# Interface replacements in an antibody Fv designed against a DUF4286 family protein

The starting design is an antibody Fv modelled against a helix and adjoining loop of its target, a DUF4286 family protein from Alphaproteobacteria. All structures and binding outcomes are computational estimates, and none has been measured.

Target sequence: MAEYKLLVLSNPVDGQDEEFNHWYDTVHLPDVLAVDGVVGAERFRLLSGDRWRYLAIYSLECDDPASVEAELMARAGTERMQMSAAFNLSDFFMGSAQSLAPYRPA

Starting design: VH: EVKLVESGGGLVQPGGSLSLSCAASGFDFSKYIMTWVRQPPGKALEWLALILQYKGYVTTEYSASVKGRFTISRDNSQSILYLQMNALRAEDSATYYCTRGEPGLRPLDYWGQGTTLTVSS VL: DIQMTQSPASLSVSVGETVTITCRATKNVRRAVAWYQQKQGRSPQLLVYAASTLADGVPSRFSGSGSGTQFSLRINSLQSEDFGNYYCQHYSEKQSTFGGGTKLEIK

Predicted starting complex, target first:
């Protein structure tokens, strides 16, 4: 088992931020955390840049983060991971990352 | 323009085998769930199998009626979906449709014209 | 496997009438239900997904409703081009099933 981060950058459908955030916080985060290997989540609103409005960072504990991503893709749209019409499915990025090392002042 | 074109249907004896293919164009094939659905003459649609490939991981699912006899596969580099059908029976006679679904949505939003399989002695 | 029981099996109605087709799932599928139209000799076409969302290009006279185990497709002010077969489908699991279909005949 190793530790990874899964990053999802996304945009709501124009004008649907309220529905997007409500669904994300009340439906989507619980469904993502139900996937084996997902152990934590935090969401962010981007304050700069103009490509993406929202970021979700998931903490993963797994052997291969691609297997977690594949399970998310296999569940999306089913009852186990109900999607919102406010999530712009044509306009998101999902990718995993490995820490190179935490860095902080001594 | 999205296009799905099935081929490979024909006449086969019971116990025989046949492979269907579906050529896809007009969309990023590798991102989509691909599905086979059949329809016996004058009867309802029957969902058969799906395949999703993501970063080297393949997810397949089959209906109970064909599991163990049919194999769904895909070649993302050529944008072709396949259905290998073995141990064919008279009740497998149908028009076979290739169709696609977006992972986040799932509904089958584009369908091919179908290819017809007849299983008879 | 989740089964979809669709009714009625057939209807004979006049242009301008309102039609309702129903579908019952054997297990809670939440809102993971789609409806398809298949005209004579043609491939099915998606009408509704997520129980109530119209697919692009579908006339507003079509509407879907329901959640859980009971679902309906309603066609208001039926047009002559609406005849054919209608199917519901659940997609709440990796496996999926269709309803038995409803044949809509125009008088």
């Amino acid at each position: 088992m190793a530790e990874y981060k899964l990053l999802v950058l996304s945009n709501p459908v124009d004008g649907q931020d309220e529905e997007f955030n409500h669904w994300y916080d009340t439906v989507h985060l619980p469904d993502v955390l139900a996937v084996d290997g997902v152990v934590g989540a935090e969401r962010f609103r981007l304050l700069s840049g103009d490509r993406w409005r929202y970021l979700a960072i998931y903490s993963l504990e797994c052997d291969d983060p691609a297997s977690v991503e594949a399970e998310l893709m296999a569940r999306a749209g089913t009852e186990r991971m109900q999607m919102s019409a406010a999530f712009n499915l044509s306009d998101f990025f999902m990718g995993s990352a490995q820490s190179l090392a935490p860095y902080r002042p001594a | 323009e999205v296009k799905l074109v099935e081929s490979g249907g024909g006449l086969v004896q019971p116990g025989g085998s046949l492979s269907l293919s579906c050529a896809a164009s007009g969309f990023d094939f590798s991102k989509y769930i691909m599905t086979w659905v059949r329809q016996p003459p004058g009867k309802a649609l029957e969902w058969l199998a799906l395949i999703l490939q993501y970063k080297g991981y393949v997810t397949t699912e089959y209906s109970a009626s064909v599991k163990g006899r049919f194999t769904i596969s895909r070649d993302n580099s050529q944008s072709i979906l396949y259905l290998q059908m073995n141990a064919l029976r008279a009740e497998d006679s149908a028009t076979y449709y290739c169709t696609r679904g977006e992972p986040g949505l799932r509904p089958l939003d584009y369908w091919g014209q179908g290819t017809t399989l007849t299983v008879s002695s | 496997d989740i089964q979809m029981t669709q009714s009625p099996a057939s209807l004979s109605v006049s242009v301008g009438e309102t039609v309702t087709i129903t579908c019952r799932a054997t297990k809670n599928v939440r809102r993971a239900v789609a409806w398809y139209q298949q005209k004579q000799g043609r491939s099915p076409q998606l009408l509704v997904y997520a129980a109530s969302t119209l697919a692009d290009g579908v006339p507003s006279r079509f509407s879907g409703s329901g959640s859980g185990t009971q679902f309906s497709l309603r066609i208001n002010s039926l047009q002559s081009e609406d005849f054919g077969n209608y199917y519901c489908q659940h997609y709440s699991e990796k496996q999926s099933t269709f309803g038995g279909g409803t044949k809509l005949e125009i008088k």

Numbering is sequential along each chain, not by an antibody scheme. Binder residues are marked VH or VL, and unmarked residues belong to the target.

CDR-H2 covers the helix: VH Y54 and VH K55 both engage E69, VH Y57 hydrogen-bonds to nearby D64, and VH L52 rests against M73 and A74. In CDR-H3, VH L105 meets L89, while VH R106 hydrogen-bonds to the backbone of A74 and A76. VL R30 and VL S92 hold the loop at E79.

Each design is made from and compared with the reference, the best design so far, initially the starting Fv.

## The target loop and its flanking helix

Design 1 combines VL Y91T with VL S92Y and is predicted to be harmless. VL Y92 keeps the backbone hydrogen bond to E79 and additionally reaches Q82, while VL position 91 stays marginal to the interface. With no clear gain, the reference stands.

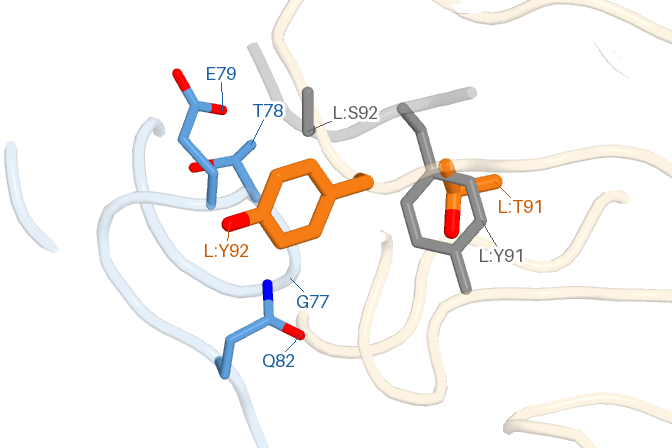
VL Y91T and VL S92Y beside G77, T78, E79 and Q82, with old side chains gray, new ones orange and target residues blue. Dashes in these pictures mark polar contacts in a single prediction; a bond that most other predictions lack is treated as absent in the text.

Design 2, VH L105F with VH R106S, is expected to reduce affinity. The phenylalanine lies against A74 and T78 instead of L89, and the serine retains none of the arginine's contacts. Either change could be responsible, and neither is kept.

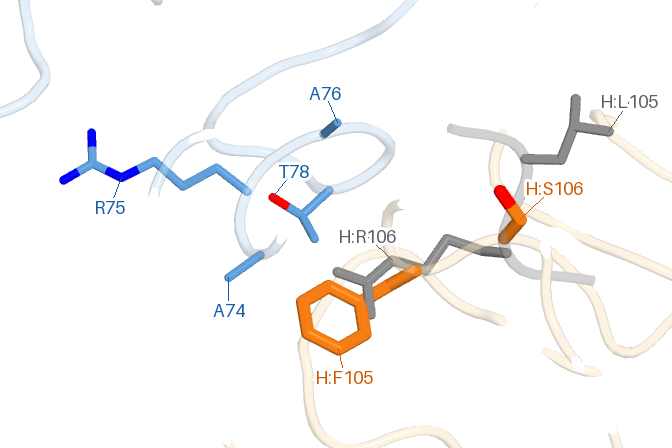
VH L105F and VH R106S near A74, R75, A76 and T78, with the old binder superposed on the new pose.

Design 3 pairs VH K55E with VL S92Y and is far inferior by the score. No reliable pose emerges, so its contacts cannot be read. Because VL S92Y is tolerated in design 1, suspicion falls on the charge reversal, which puts an acid where lysine forms a salt bridge with E69.

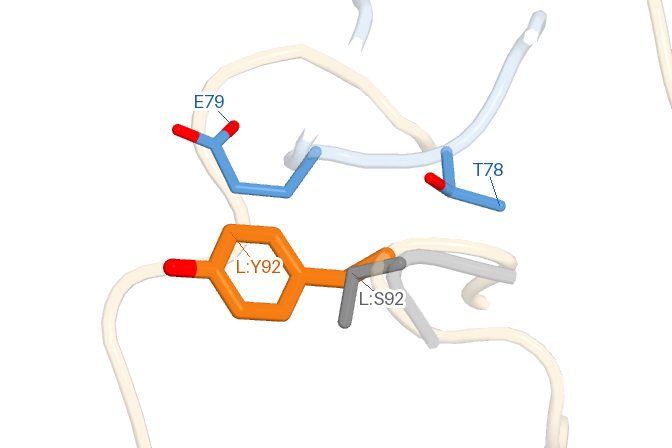
VL S92Y with T78 and E79.

Design 4, carrying VH G104S and VL R31L, is predicted to weaken binding. The serine gains a backbone hydrogen bond to G77 and contact with M83, while the leucine, like the arginine, only grazes Q82. These contacts do not explain the decline.

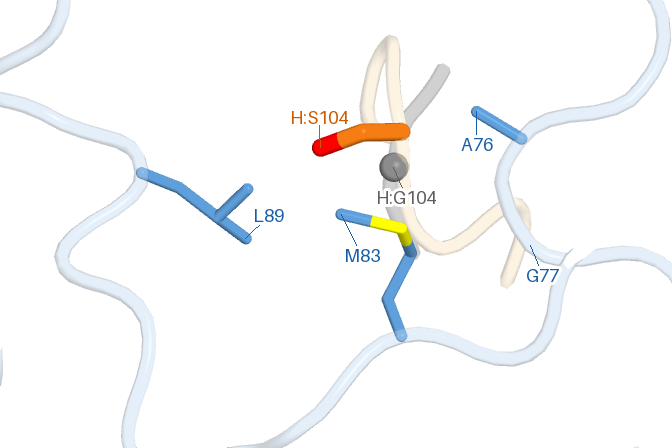
VH G104S among A76, G77, M83 and L89.

Design 5, carrying VH G104L and VL R31N, is predicted to strengthen binding and becomes the reference. Where glycine offers little, VH L104 fits against M73, A76, L89 and F92, and its backbone bonds to G77. VL N31 settles against Q82, and VL R30 gains a salt bridge to D31. Since serine also makes the G77 bond, covering the hydrophobic patch is a likelier explanation, although the two replacements are not separated.

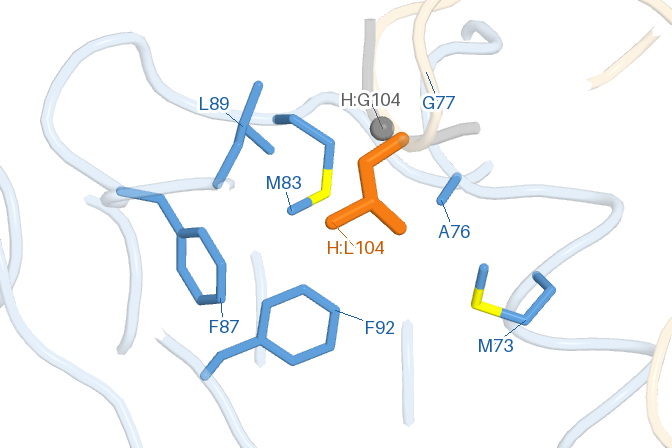
VH G104L among M73, A76, G77, M83, F87, L89 and F92.

Design 6 introduces VH E102Q and VL E93D and is expected to enhance affinity, so both are carried forward. VH Q102 makes no stable contact. VL D93 contacts T78 and forms a salt bridge with R80 that the longer glutamate lacks. This pairing may outweigh its proximity to the acidic E71 and E79.

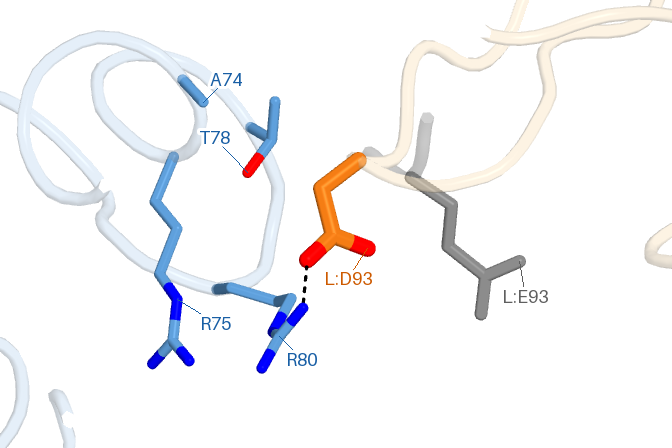
VL E93D with A74, R75, T78 and R80.

## CDR-H2 and the CDR3 loops

In design 7, VH L52V and VH Y57I are together predicted to be harmful. The shorter valine no longer reaches M73 and A74. Isoleucine preserves contact with A66, S67 and A70 but cannot hydrogen-bond to D64 through its side chain. Thinner coverage of the helix region plausibly accounts for the loss.

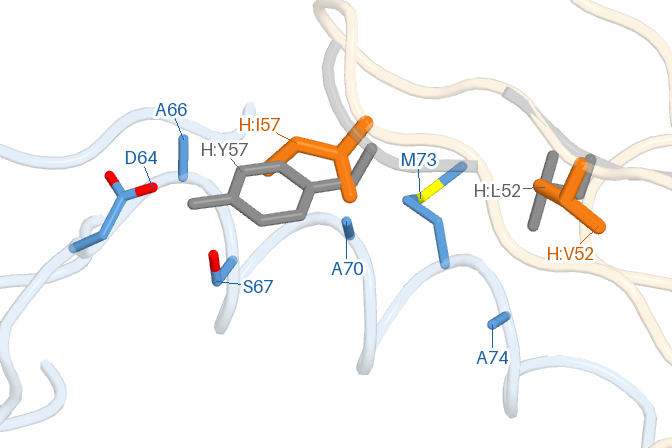
VH L52V and VH Y57I along D64, A66, S67, A70, M73 and A74.

Design 8, VH Y54L with VL D93M, is expected to reduce affinity greatly. Leucine gives up the tyrosine's hydrogen bond to E69 and its contact with M73, and methionine forfeits the R80 salt bridge. The bridge from VL R30 to D31 also disappears. Added hydrophobic contacts from VH L104 to M83 and F87 apparently cannot compensate.

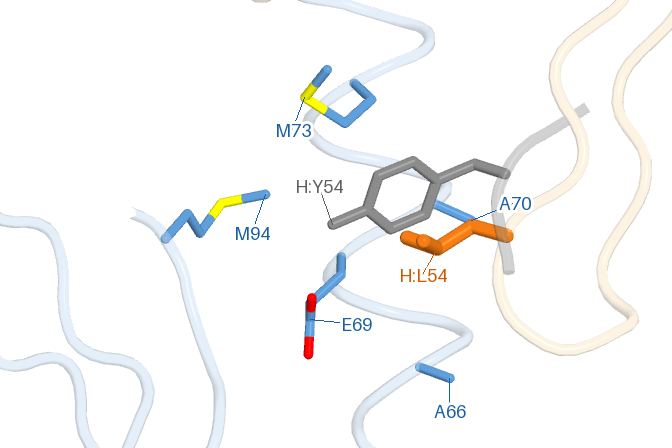
VH Y54L with A66, E69, A70, M73 and M94.

Design 9 combines VH Y57N with VL D93N and is about level by the score, leaving design 6 as the reference. VH N57 retains only the A70 contact, while VL N93 exchanges the R80 salt bridge for a hydrogen bond and meets A74 and R75. This suggests that the D64 bond is dispensable and that R80 accepts a neutral polar partner, though new CDR-H2 contacts with M94 may mask a cost.

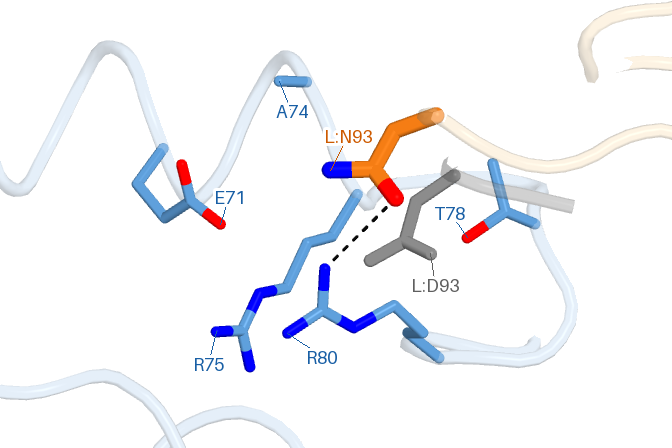
VL D93N with E71, A74, R75, T78 and R80.

With VH K55N and VH L104T, design 10 is predicted to weaken binding. Threonine keeps the G77 backbone bond but falls short of L89 and F92, consistent with a need for a larger hydrophobic group. E69 also trades its salt bridge for a hydrogen bond to VH N55 and loses its bond to VH Y54, so both sites may contribute.

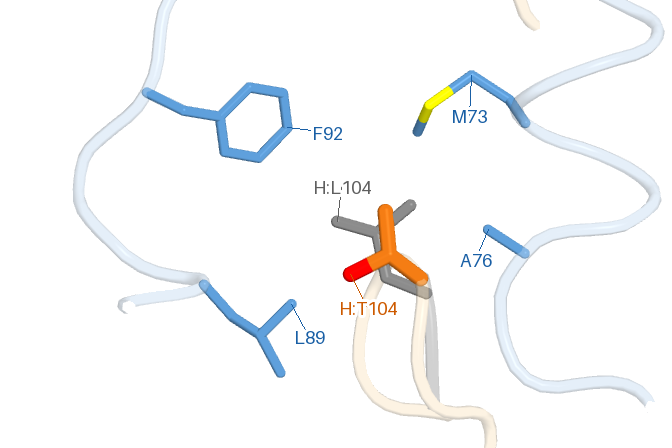
VH L104T with M73, A76, L89 and F92.

Design 11, VH R106T with VL A32N, is expected to leave affinity about unchanged and is not adopted. Threonine loses the arginine's bonds to the target backbone, and asparagine loses the alanine's contacts with T78 and E79. The pose shifts, bringing VH P103 against F92 and transferring the G77 backbone bond from VH L104 to VL D93. That rearrangement may offset the losses.

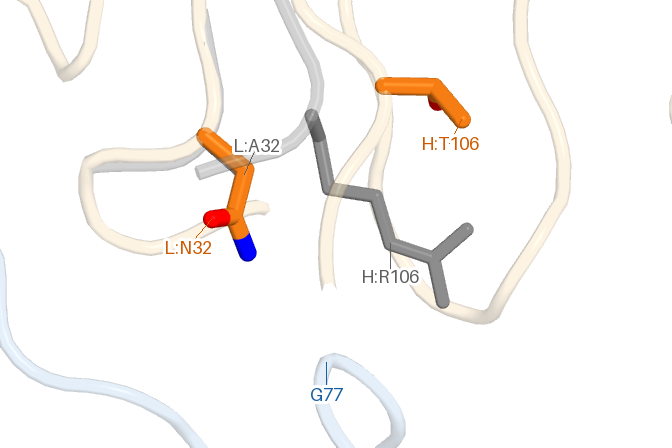
VH R106T and VL A32N near G77, with the old binder superposed on the new pose.

Design 12 contains VH Y57V and VH L105P and is predicted to be very harmful. Valine loses D64, and proline only brushes L89. The VH Y54 bond to E69 and the VH L104 contact with M73 also vanish. As design 9 tolerates losing D64, distortion of CDR-H3 by proline's constrained backbone is a reasonable but unproven cause.

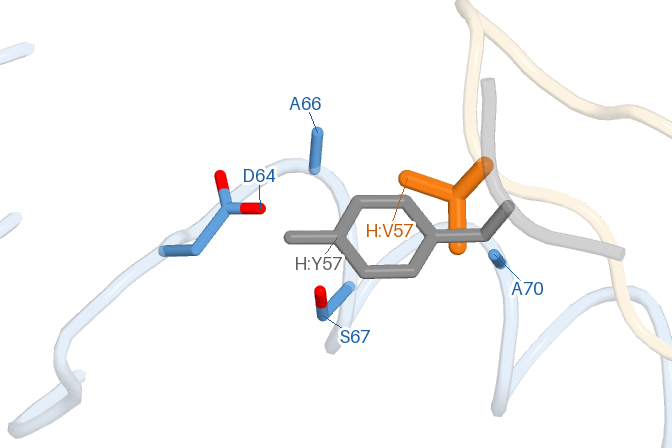
VH Y57V with D64, A66, S67 and A70.

Design 13 contains VH G56D and VH L105I and is superior by the score, becoming the reference. Neither residue at VH position 56 holds a target contact, and isoleucine meets L89 as leucine does. VH Y54 picks up M94 while some neighboring contacts lapse. The contacts offer no clear reason for the gain.

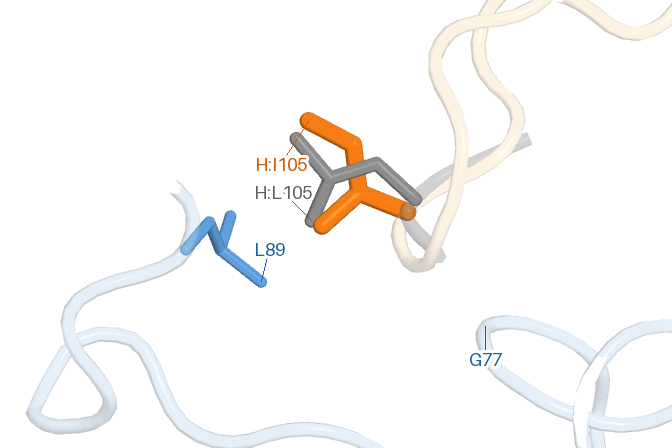
VH L105I beside G77 and L89.

## The VL loops and the charged target surface

Design 14, VL R30M with VL A32G, is expected to reduce affinity. Methionine lies against Q82 but supplies neither the salt bridge to D31 nor the hydrogen bond to the E79 backbone. Glycine removes the methyl group that touches T78 and E79, and the VL D93 bridge to R80 breaks too. VL appears to lose much of its hold on the loop.

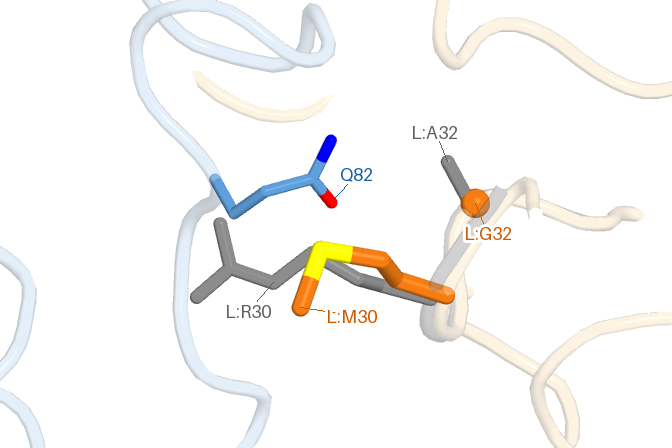
VL R30M and VL A32G with Q82, the old binder superposed on the new pose.

In design 15, VH Y54N and VL K94Q are predicted to weaken binding sharply. Asparagine keeps A70 but loses E69, M73 and M94, and the VH K55 salt bridge to E69 is lost as well. VL position 94 is peripheral before and after, so removal of the tyrosine is the probable cause, in agreement with design 8.

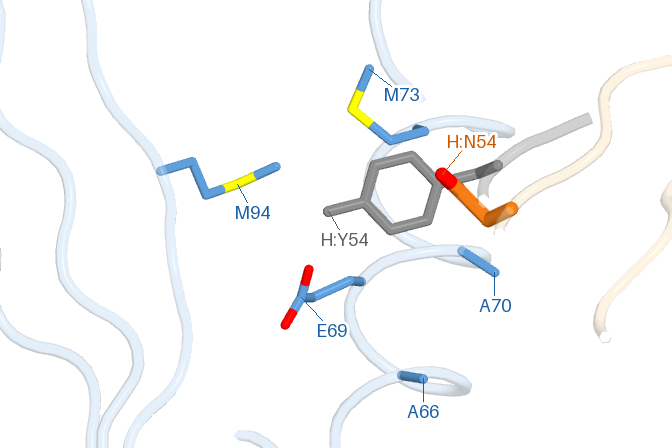
VH Y54N with A66, E69, A70, M73 and M94.

Design 16 pairs VL N28K with VL D93E and is inferior by the score. The lysine finds no stable partner, where asparagine skims E79. Glutamate preserves the aspartate's charge yet loses R80, mirroring design 6 and suggesting that side-chain length matters here.

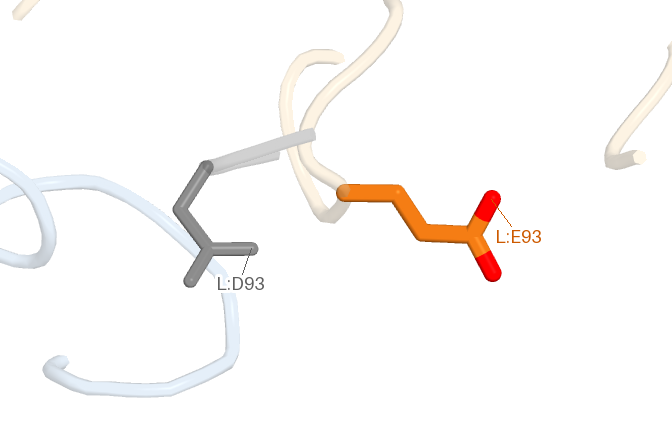
VL D93E, with the old binder superposed on the new pose.

## The whole interface

Design 13 is the best overall and is predicted to bind far more strongly than the starting Fv. It carries VH G56D, VH E102Q, VH G104L, VH L105I, VL R31N and VL E93D.

Final design: VH: EVKLVESGGGLVQPGGSLSLSCAASGFDFSKYIMTWVRQPPGKALEWLALILQYKDYVTTEYSASVKGRFTISRDNSQSILYLQMNALRAEDSATYYCTRGQPLIRPLDYWGQGTTLTVSS VL: DIQMTQSPASLSVSVGETVTITCRATKNVRNAVAWYQQKQGRSPQLLVYAASTLADGVPSRFSGSGSGTQFSLRINSLQSEDFGNYYCQHYSDKQSTFGGGTKLEIK

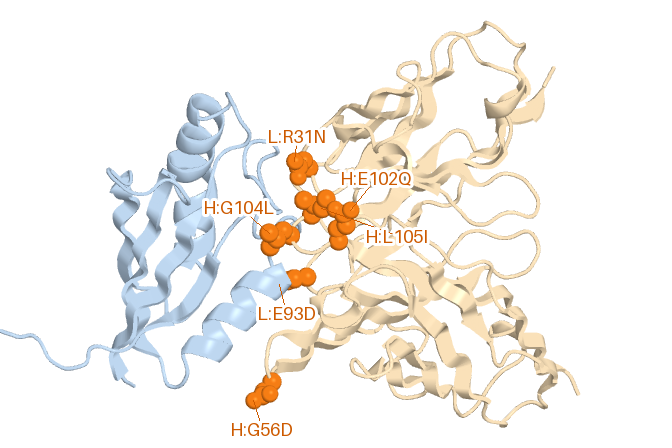
The final complex, with the target pale blue, the binder pale orange and side chains that differ from the start as orange spheres.

Because replacements come in pairs, preferences at single positions remain inferences. On the helix, the predictions favor a hydrogen-bonding aromatic residue, VH Y54, spanning E69 and M73, with a positive VH K55 beside E69 and a leucine-sized VH L52 reaching M73 and A74. In CDR-H3 they favor substantial aliphatic side chains: VH L104 against M73, L89 and F92, and VH I105 against L89. Along the loop they favor VL R30 for D31 and E79, and a short polar partner for R80, such as VL D93.

VH positions 57 and 106 and VL positions 32, 91 and 92 accept change in some combinations. The predictions disfavor smaller residues at VH 54, an acid at VH 55, small polar residues at VH 104, proline or phenylalanine at VH 105, loss of the arginine at VL 30, and longer side chains at VL 93 that miss R80.